The target was a fibronectin type-III domain-containing protein from Marinifilum, possibly one domain of a larger protein: MKNHWTIISKYMLLILMVCNFSSCDNDDTKELEVEIILNKVSYLEFYDSERYQFSWDVESEEHHDFKYSLLLGTTGDNLEVKAKNLEQKYYDVKELEVGTTYYWQVEVIHRGITKKSHISVYKVYDVNDNSLR

The starting binder was an antibody Fv with a heavy chain (HC) and a light chain (LC): VH: EVQLVESGGGLVQPGGSLRLSCAASGFTFSSYVIHWVRQAPGKGLEWVARIIPSKGSTNYADSVKGRFTISADTSKNTAYLQMNSLRAEDTAVYYCARSDYDSLYGGLDYWGQGTLVTVSS VL: DIQMTQSPSSLSASVGDRVTITCRASQDINKYLAWYQQKPGKAPKLLIYSADTLESGVPSRFSGSGSGTDFTLTISSLQPEDFATYYCQQVNRKLWTFGQGTKVEIK

Here is the predicted structure of the unmutated complex.
């Protein structure tokens, strides 16, 4: 089968040809740059909801309606999709194992193109023993 | 519009009991959490207890745990605070207040006018 | 229990002054902090939640900042109706706790 690279290359060539043919020579090589900033994981106790909130910010020169995915794992090289198609820049995880170190990462998605953040680390402490901070 | 009306305050002897009521109106009771907050004369605010009326789930401050019971009657849009084994330090104005159940960041956005409880010989 | 400590306990100020009140949590509470205003004989009024989000109907001269353990309430230009006692409150842990209060008085 023609691989995905060949198909992608054809679309990129077509886009360039359409731009040149239609005289849209306004710096077609300019690309969206996105900076993904991972925030400190926050813990919340609210009656019957214990939550670990993973949140992030996105800086971009151009405004877009981004979608997000949260990836989470217990090793830095095997993160799994925990949540996808997020419209908000946060996701609440209800259950994490005390004493476990988690690795997490955010994917920003725009028009089928993704960009991954750096991987951040969160170790789950026993919040009932906060006197040992 | 939104109203929280406390009642049931009064004078009680140490070791006695008293039941406070918080009648709510003007909002969807099941969408909110009902709290009791007290203020001793000339002192600051102390959070006492809360209930999620739709679930019956409760939490208490350590200072009242085992002595006070918060409850709710969703058919009457009313929360209650049963106070047993009262002590002089329980003397305060008792406010009922609400927080939005769906807002994890929200504070107490509406308060009643309070009811005075005096525990004295 | 998370202890909330306000500074100062009281202050005197004139109309038009910039007023700053601080609140310190004994543990990290992220942004789960609210500010209240209370006038004598009245119930408290919510000013700010989530550390920096102004409640609807609160004048824009009020602002909040901070996260973690250190928080600030600022009144950019004090008005006659702002003489009151101010409280911070953490809502991060099950046992909600208030600061001891800061009384703002007329100089």
């Amino acid at each position: 089968m023609k691989n995905h690279w060949t198909i992608i290359s054809k679309y990129m060539l077509l886009i360039l040809m359409v731009c040149n043919f239609s005289s849209c020579d306004n710096d077609d090589t300019k690309e969206l740059e996105v900076e993904i900033i991972l925030n400190k994981v926050s813990y919340l106790e609210f009656y019957d909801s214990e939550r670990y909130q993973f949140s992030w910010d996105v800086e971009s020169e151009e405004h877009h309606d981004f979608k997000y995915s949260l990836l989470l794992g217990t090793t830095g090289d095997n993160l799994e999709v925990k949540a996808k198609n997020l419209e908000q820049k946060y996701y609440d995880v209800k259950e994490l194992e005390v004493g476990t170190t988690y690795y997490w990462q955010v994917e920003v998605i725009h028009r089928g193109i993704t960009k991954k953040s750096h991987i951040s680390v969160y170790k789950v402490y026993d919040v009932n023993d906060n006197s040992l901070r | 519009e939104v109203q929280l009306v406390e009642s049931g305050g009064g004078l009680v002897q140490p070791g006695g009991s008293l039941r406070l009521s918080c009648a709510a109106s003007g909002f969807t009771f099941s969408s909110y959490v009902i709290h009791w907050v007290r203020q001793a004369p000339g002192k600051g605010l102390e959070w006492v207890a809360r209930i999620i009326p739709s679930k019956g789930s409760t939490n208490y401050a350590d200072s009242v745990k085992g002595r006070f019971t918060i409850s709710a009657d969703t058919s009457k849009n009313t929360a209650y605070l049963q106070m047993n084994s009262l002590r002089a330090e329980d003397t305060a104005v008792y406010y009922c207040a609400r927080s939005d159940y769906d807002s994890l960041y929200g504070g107490l956005d509406y308060w009643g006018q309070g009811t005075l409880v005096t525990v004295s010989s | 229990d998370i202890q909330m400590t306000q500074s100062p306990s009281s202050l005197s100020a004139s109309v038009g002054d910039r007023v700053t009140i601080t609140c310190r949590a004994s543990q990290d509470i992220n942004k789960y902090l609210a500010w209240y205003q209370q006038k004598p004989g009245k119930a408290p009024k919510l000013l700010i939640y989530s550390a920096d989000t102004l409640e609807s109907g609160v004048p824009s001269r009020f602002s909040g900042s901070g996260s973690g353990t250190d928080f600030t309430l600022t009144i950019s230009s004090l008005q006659p109706e702002d003489f009151a006692t101010y409280y911070c409150q953490q809502v991060n842990r099950k046992l909600w706790t208030f600061g001891q209060g800061t009384k703002v008085e007329i100089k």

Numbering is sequential along each chain. Binder residues are marked HC or LC, and unmarked residues belong to the target. All structures and outcomes here come from a structure prediction model, and real binding may differ.

The site centred on a strand running from S42 to F46, with K40 in the loop before it, Y47 and D48 in the loop after it, and Q53 on another strand. The first and third LC loops lay along K40 to E45. The second HC loop covered Y47 and D48, and the third reached L44, F46 and Q53. Each round applied one or two swaps to the incumbent, the best design up to that point.

The first round tried HC K55D, which was predicted to be harmful. HC K55, in CDR-H2, had formed a salt bridge with D48, and the variant could not be placed reliably on the target. Putting one acid near another may have been unfavorable in this pose, so the starting design remained the incumbent.

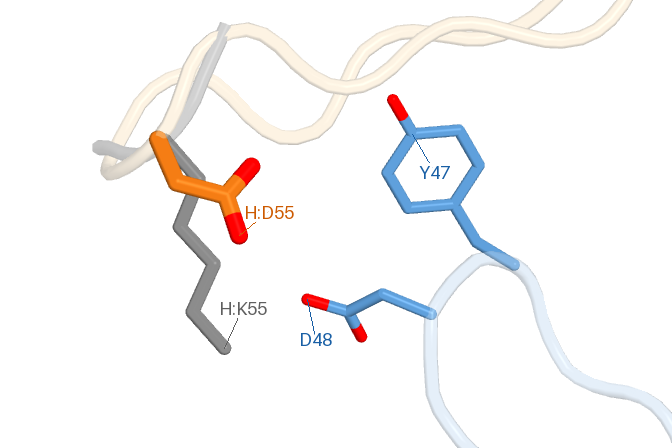
HC K55D overlaid on the earlier pose near Y47 and D48, with the old side chain gray, the new one orange and target residues blue. In every panel, a dashed line is a polar contact in that particular model; the discussion ignores those that don't recur across predictions.

With HC S57M, the modelled interaction got weaker. This CDR-H2 serine had only grazed D48, and with methionine the binding position became uncertain. A long, nonpolar side chain may be a poor neighbor for that carboxylate, and the swap was dropped.

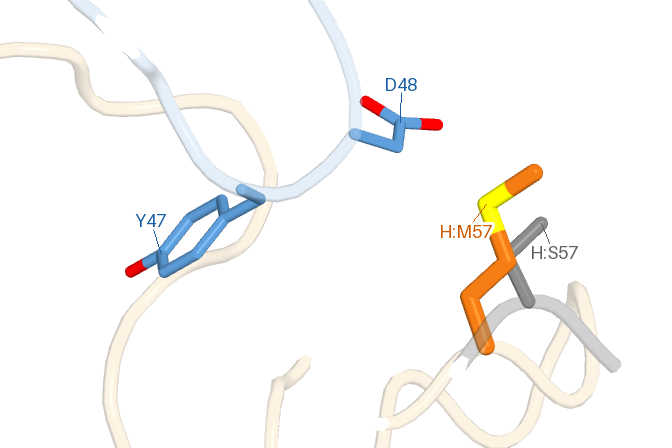
HC S57M beside Y47 and D48.

Next came HC Y105L with LC W96H, a pair predicted to be damaging. HC Y105 had hydrogen bonded to Q53 from CDR-H3, which a leucine side chain cannot do, while LC W96 in CDR-L3 had no consistent target contact. No dependable pose emerged, and either swap could have been responsible. Neither was kept.

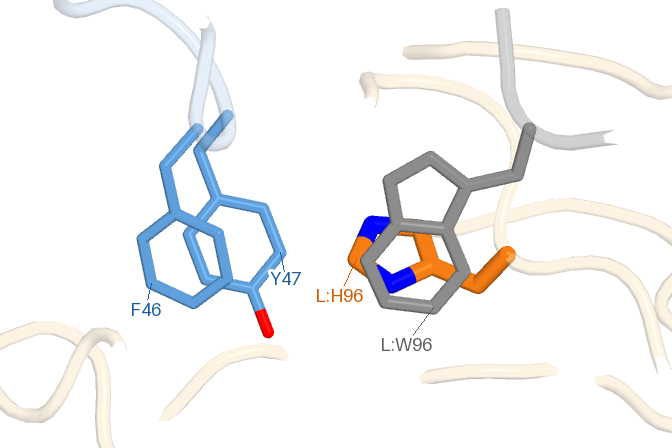
LC W96H near F46 and Y47.

HC L104K together with LC K31Y was predicted to be helpful. HC L104, in CDR-H3, had rested against L44 and F46, whereas the lysine found no lasting partner. In CDR-L1, LC Y31 gained a hydrogen bond to Q53 where lysine had made no regular contact. The pose shifted, and HC Y105 took over against L44 and F46, plausibly making up for the lost leucine. Both swaps entered the incumbent, their separate contributions unknown.

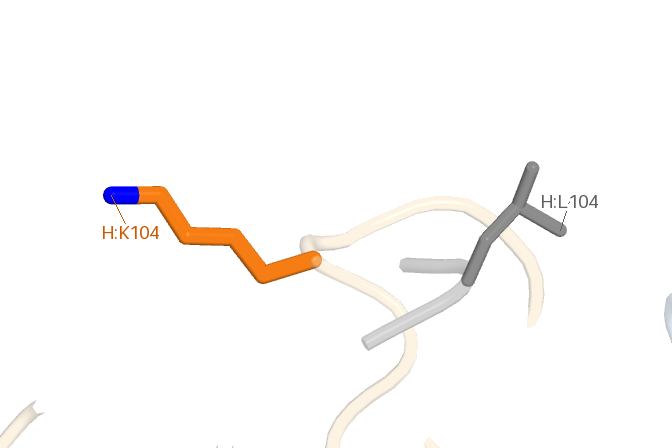
HC L104K with the old binder overlaid on the new pose and no target residue close enough to draw.

The following round combined HC K55D with HC G107K, and the modelled interaction got much stronger. The salt bridge from HC K55 to D48 disappeared, and neither new side chain engaged the target consistently. Instead the binder moved again. HC N59 hydrogen bonded to D48, HC Y101 settled against F46, and HC D102 hydrogen bonded to Y90. HC Y105 left L44 and F46, and LC K94 lost its packing with E45.

Replacing a flexible glycine in CDR-H3 may have reshaped that loop. However, HC K55D now had both a partner swap and a different background from the first round, so the gain cannot be assigned to one residue. The pair was carried forward, showing that a swap predicted to be harmful alone can belong to a favorable combination.

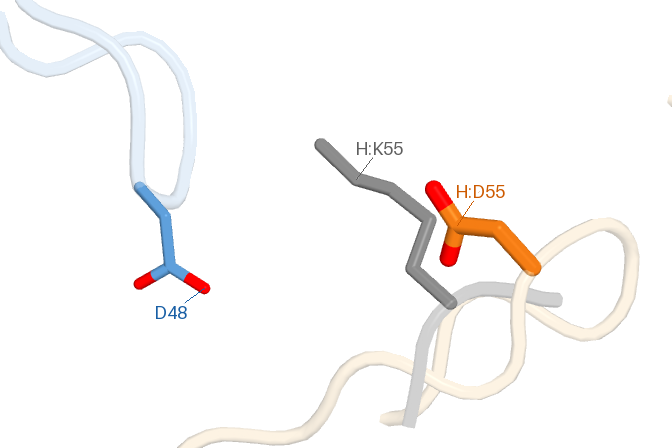
HC K55D near D48.

HC S99K and HC Y101S, both in CDR-H3, were predicted to be severely damaging. HC S99 had hydrogen bonded to Y47, and the ring of HC Y101 had lain against F46 and Y47. The variant had no trustworthy pose and was discarded. A long lysine replaced a compact hydrogen-bonding group just as an aromatic surface was removed, which probably left the two target rings poorly supported.

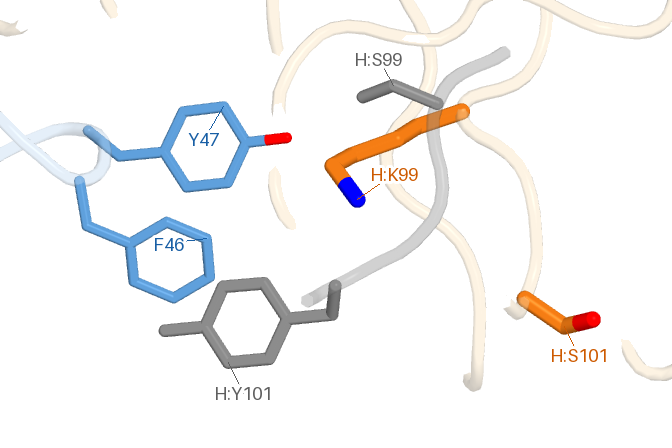
HC Y101S and HC S99K overlaid on the earlier pose, with F46 and Y47.

Pairing HC V33I with LC Y32D made the modelled interaction far weaker. HC V33, in CDR-H1, had touched Y47. LC Y32, in CDR-L1, had covered S42 and L44 and hydrogen bonded to Q53. The model could not settle on a placement for the variant. A small, charged aspartate seems ill suited to covering a leucine, though the larger isoleucine might also have crowded Y47. The incumbent stayed.

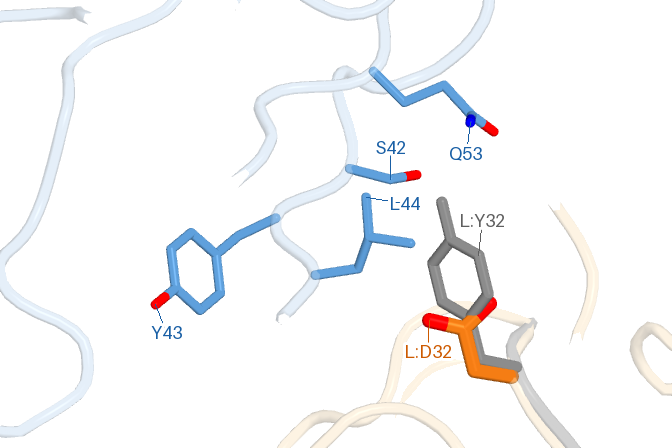
LC Y32D overlaid on the earlier pose, with S42, Y43, L44 and Q53.

On its own, LC R93N was predicted to be very harmful. The CDR-L3 arginine had stretched across Y43 and E45, and with asparagine the docking became unreliable. The shorter, neutral side chain presumably offered less surface to the tyrosine and no positive charge near the glutamate. Arginine was retained.

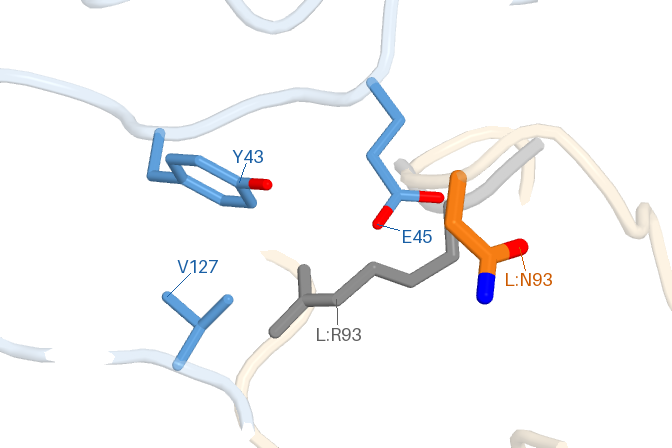
LC R93N overlaid on the earlier pose, with Y43, E45 and V127.

LC R93W, at the same position, was predicted to be highly damaging too. Tryptophan offered ample surface for Y43 and E45, yet gave no credible pose and was rejected. The two replacements together suggest that bulk was not enough, and that arginine's flexible reach, its charge or both mattered.

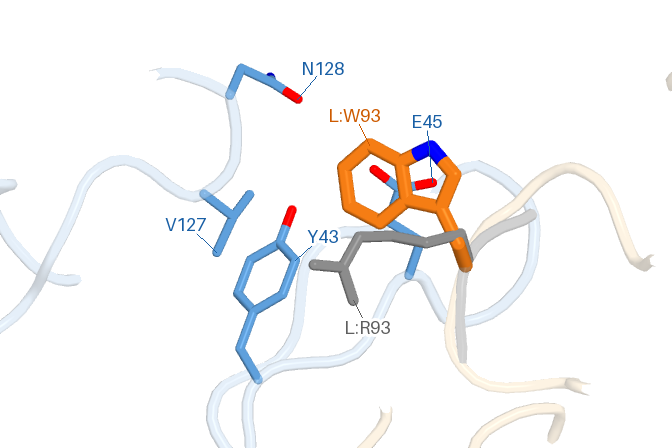
LC R93W overlaid on the earlier pose, with Y43, E45, V127 and N128.

When HC S99G was combined with HC D102N, the modelled interaction weakened sharply. These CDR-H3 positions had hydrogen bonded to Y47 and Y90, respectively, and the variant's placement was uncertain. Glycine has no hydroxyl, and asparagine is generally a weaker hydrogen bond acceptor than aspartate, so both links may have suffered. Neither swap was adopted.

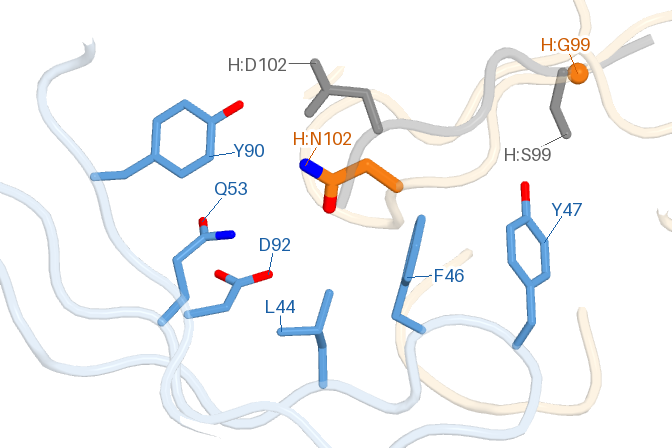
HC D102N and HC S99G overlaid on the earlier pose, with L44, F46, Y47, Q53, Y90 and D92.

HC S31D was predicted to be advantageous and joined the incumbent. Neither serine nor aspartate at this CDR-H1 position made a persistent contact with the target, so the contacts do not explain the gain.

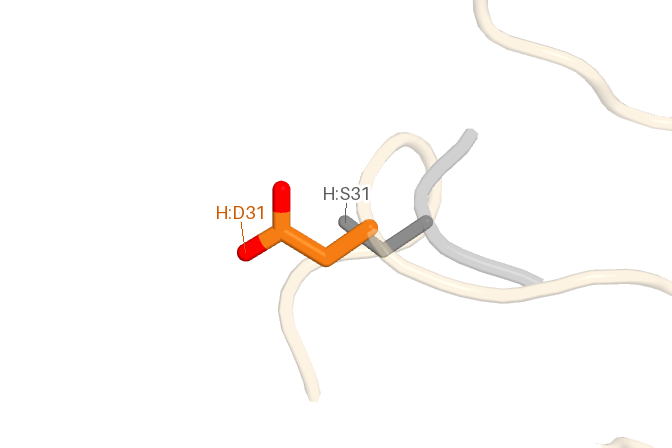
HC S31D, with no target residue close enough to draw.

The next pair, HC S103R and LC N30S, was predicted to be strongly harmful. HC S103 had nestled against F46 from CDR-H3 while hydrogen bonding to Q53 and D92. LC N30, in CDR-L1, had touched and hydrogen bonded to S42. No clear binding mode remained, and the pair was set aside. Arginine might seem a natural partner for D92, but it may have been too large for the serine's space. The shorter LC S30 may also have fallen short of S42.

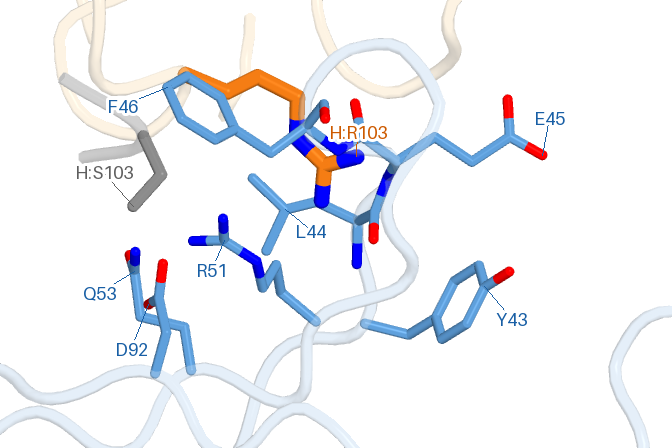
HC S103R overlaid on the earlier pose, with Y43, L44, E45, F46, R51, Q53 and D92.

HC G106S was predicted to be tolerated, leaving the modelled interaction about the same. The CDR-H3 glycine had no stable target contact, and serine merely brushed F46. There appeared to be room for a small side chain but little to gain from it, so the incumbent kept glycine.

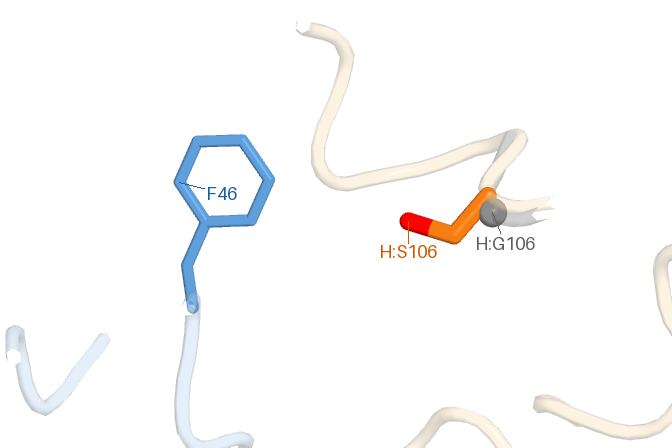
HC G106S beside F46.

With LC Y32H, the modelled interaction got stronger. Histidine kept the tyrosine's packing against S42 and L44 but hydrogen bonded to S42 instead of Q53. Elsewhere, HC R50 gained a salt bridge with D48, the HC D100 backbone hydrogen bonded to Y47, and HC K104 came against S55. Packing was lost between LC N30 and S42, LC N92 and L44, and LC K94 and Y47.

A smaller polar ring may have let the interface settle more closely while still covering L44, something the aspartate tried earlier would do poorly. This variant became the incumbent.

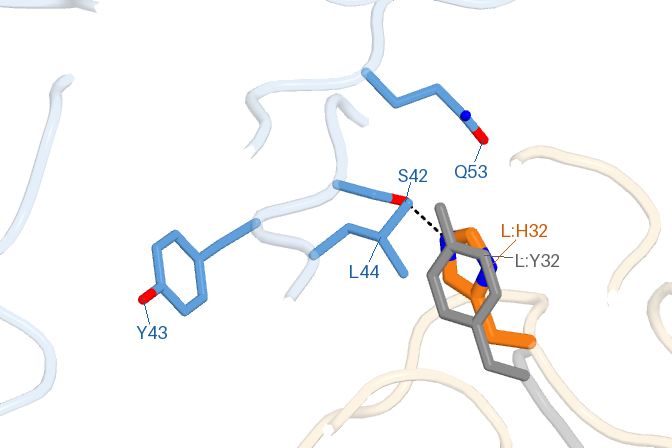
LC Y32H with S42, Y43, L44 and Q53.

HC K104Q with LC Y31N was predicted to be very damaging. By now HC K104 lay against Q53, S55 and Y90, and glutamine kept only Y90. LC Y31 had both packed against and hydrogen bonded to Q53 and S55, whereas asparagine held on to neither. LC N30 regained its packing with S42 but lost a hydrogen bond to the K40 backbone. The salt bridge from HC R50 to D48 and the packing of LC H32 on S42 also went. Both replacements were still polar but shorter, suggesting that reach mattered on this patch. They were not kept.

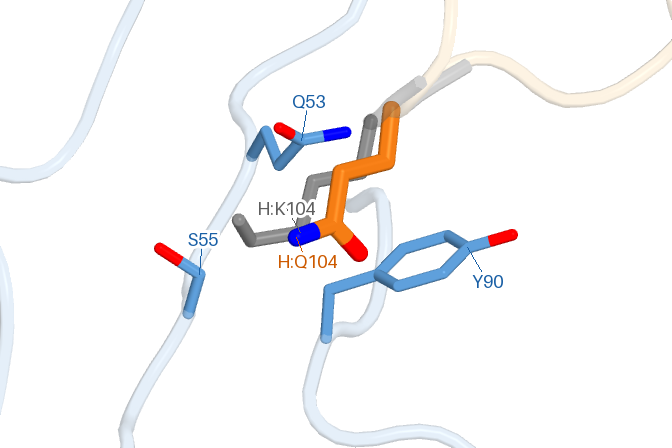
HC K104Q with Q53, S55 and Y90.

Another round joined HC Y101F to HC S103R, and the modelled interaction got much weaker. The variant lacked a convincing pose and was dropped. Phenylalanine preserved the ring that HC Y101 had presented to F46 and Y47, while arginine replaced the small serine that linked F46, Q53 and D92. Suspicion therefore falls on HC S103R, now part of two unfavorable pairs, although it was never tested alone and the tyrosine hydroxyl might also have mattered.

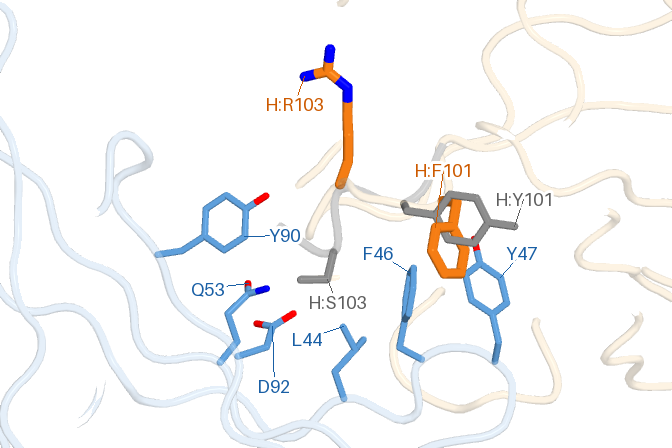
HC S103R and HC Y101F with L44, F46, Y47, Q53, Y90 and D92.

HC R50K and HC S57W, both in CDR-H2, were predicted to be markedly harmful. HC R50 had lain against Y47 and formed a salt bridge with D48, but lysine maintained neither contact despite its equal charge. HC W57 leaned on Y47 and D48, giving up the serine's hydrogen bond to D48. The HC D100 backbone bond to Y47 was also lost, as was the packing of HC K104 on S55 and LC Y31 on Q53. Added bulk apparently could not replace the polar contacts around D48, in keeping with the earlier methionine result. The incumbent was unchanged.

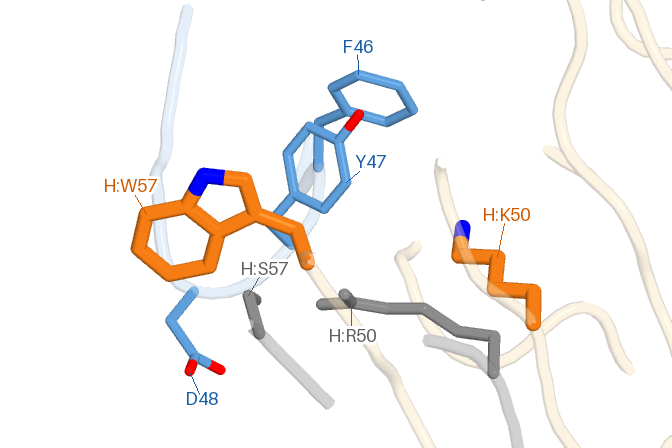
HC S57W and HC R50K with F46, Y47 and D48.

The best design overall was therefore the one produced by the LC Y32H round. It carried HC S31D, HC K55D, HC L104K and HC G107K, along with LC K31Y and LC Y32H. Its interface was modelled with confidence, and its predicted interaction was far stronger than that of the starting design.

The final sequence was: VH: EVQLVESGGGLVQPGGSLRLSCAASGFTFSDYVIHWVRQAPGKGLEWVARIIPSDGSTNYADSVKGRFTISADTSKNTAYLQMNSLRAEDTAVYYCARSDYDSKYGKLDYWGQGTLVTVSS VL: DIQMTQSPSSLSASVGDRVTITCRASQDINYHLAWYQQKPGKAPKLLIYSADTLESGVPSRFSGSGSGTDFTLTISSLQPEDFATYYCQQVNRKLWTFGQGTKVEIK

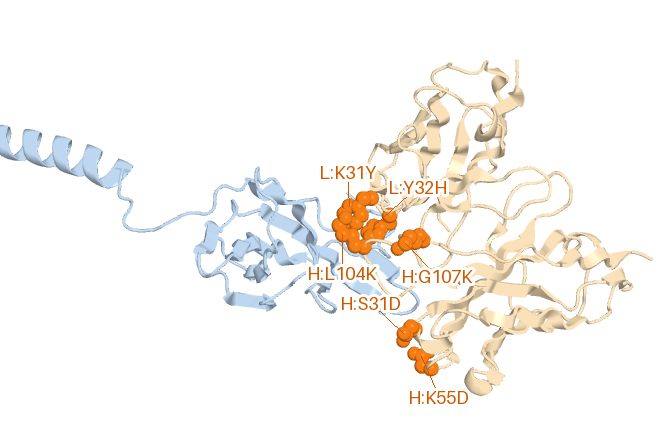
The whole final complex, with the target pale blue, the binder pale orange and side chains that differ from the start as orange spheres.

For this target, the predictions favor a binder that surrounds F46 and Y47 with rings and nonpolar surface, edged with hydrogen bonds. HC Y101 covered both, while HC V33, HC I52 and LC W96 flanked Y47 and HC S99 hydrogen bonded to it. At D48, the favored partners were arginine at HC 50 and small polar residues at HC 57 and HC 59. The patch formed by Q53, S55, Y90 and D92 suited a mix of lengths: aspartate at HC 102, a compact serine at HC 103, and the longer lysine at HC 104 and tyrosine at LC 31.

Along the strand, the predictions favor a small polar ring at LC 32 over S42 and L44, and arginine at LC 93 across Y43 and E45. Backbone hydrogen bonds from LC N92 and LC K94 to E45, with LC D28 and LC N30 holding K40, completed the interface. They disfavor replacing LC R93 with asparagine or tryptophan. With less certainty, since most of these swaps came in pairs, they also disfavor bulk at HC 57 or HC 103, loss of the rings at HC 101 or LC 32, replacement of HC S99, and shorter side chains facing Q53 and S55.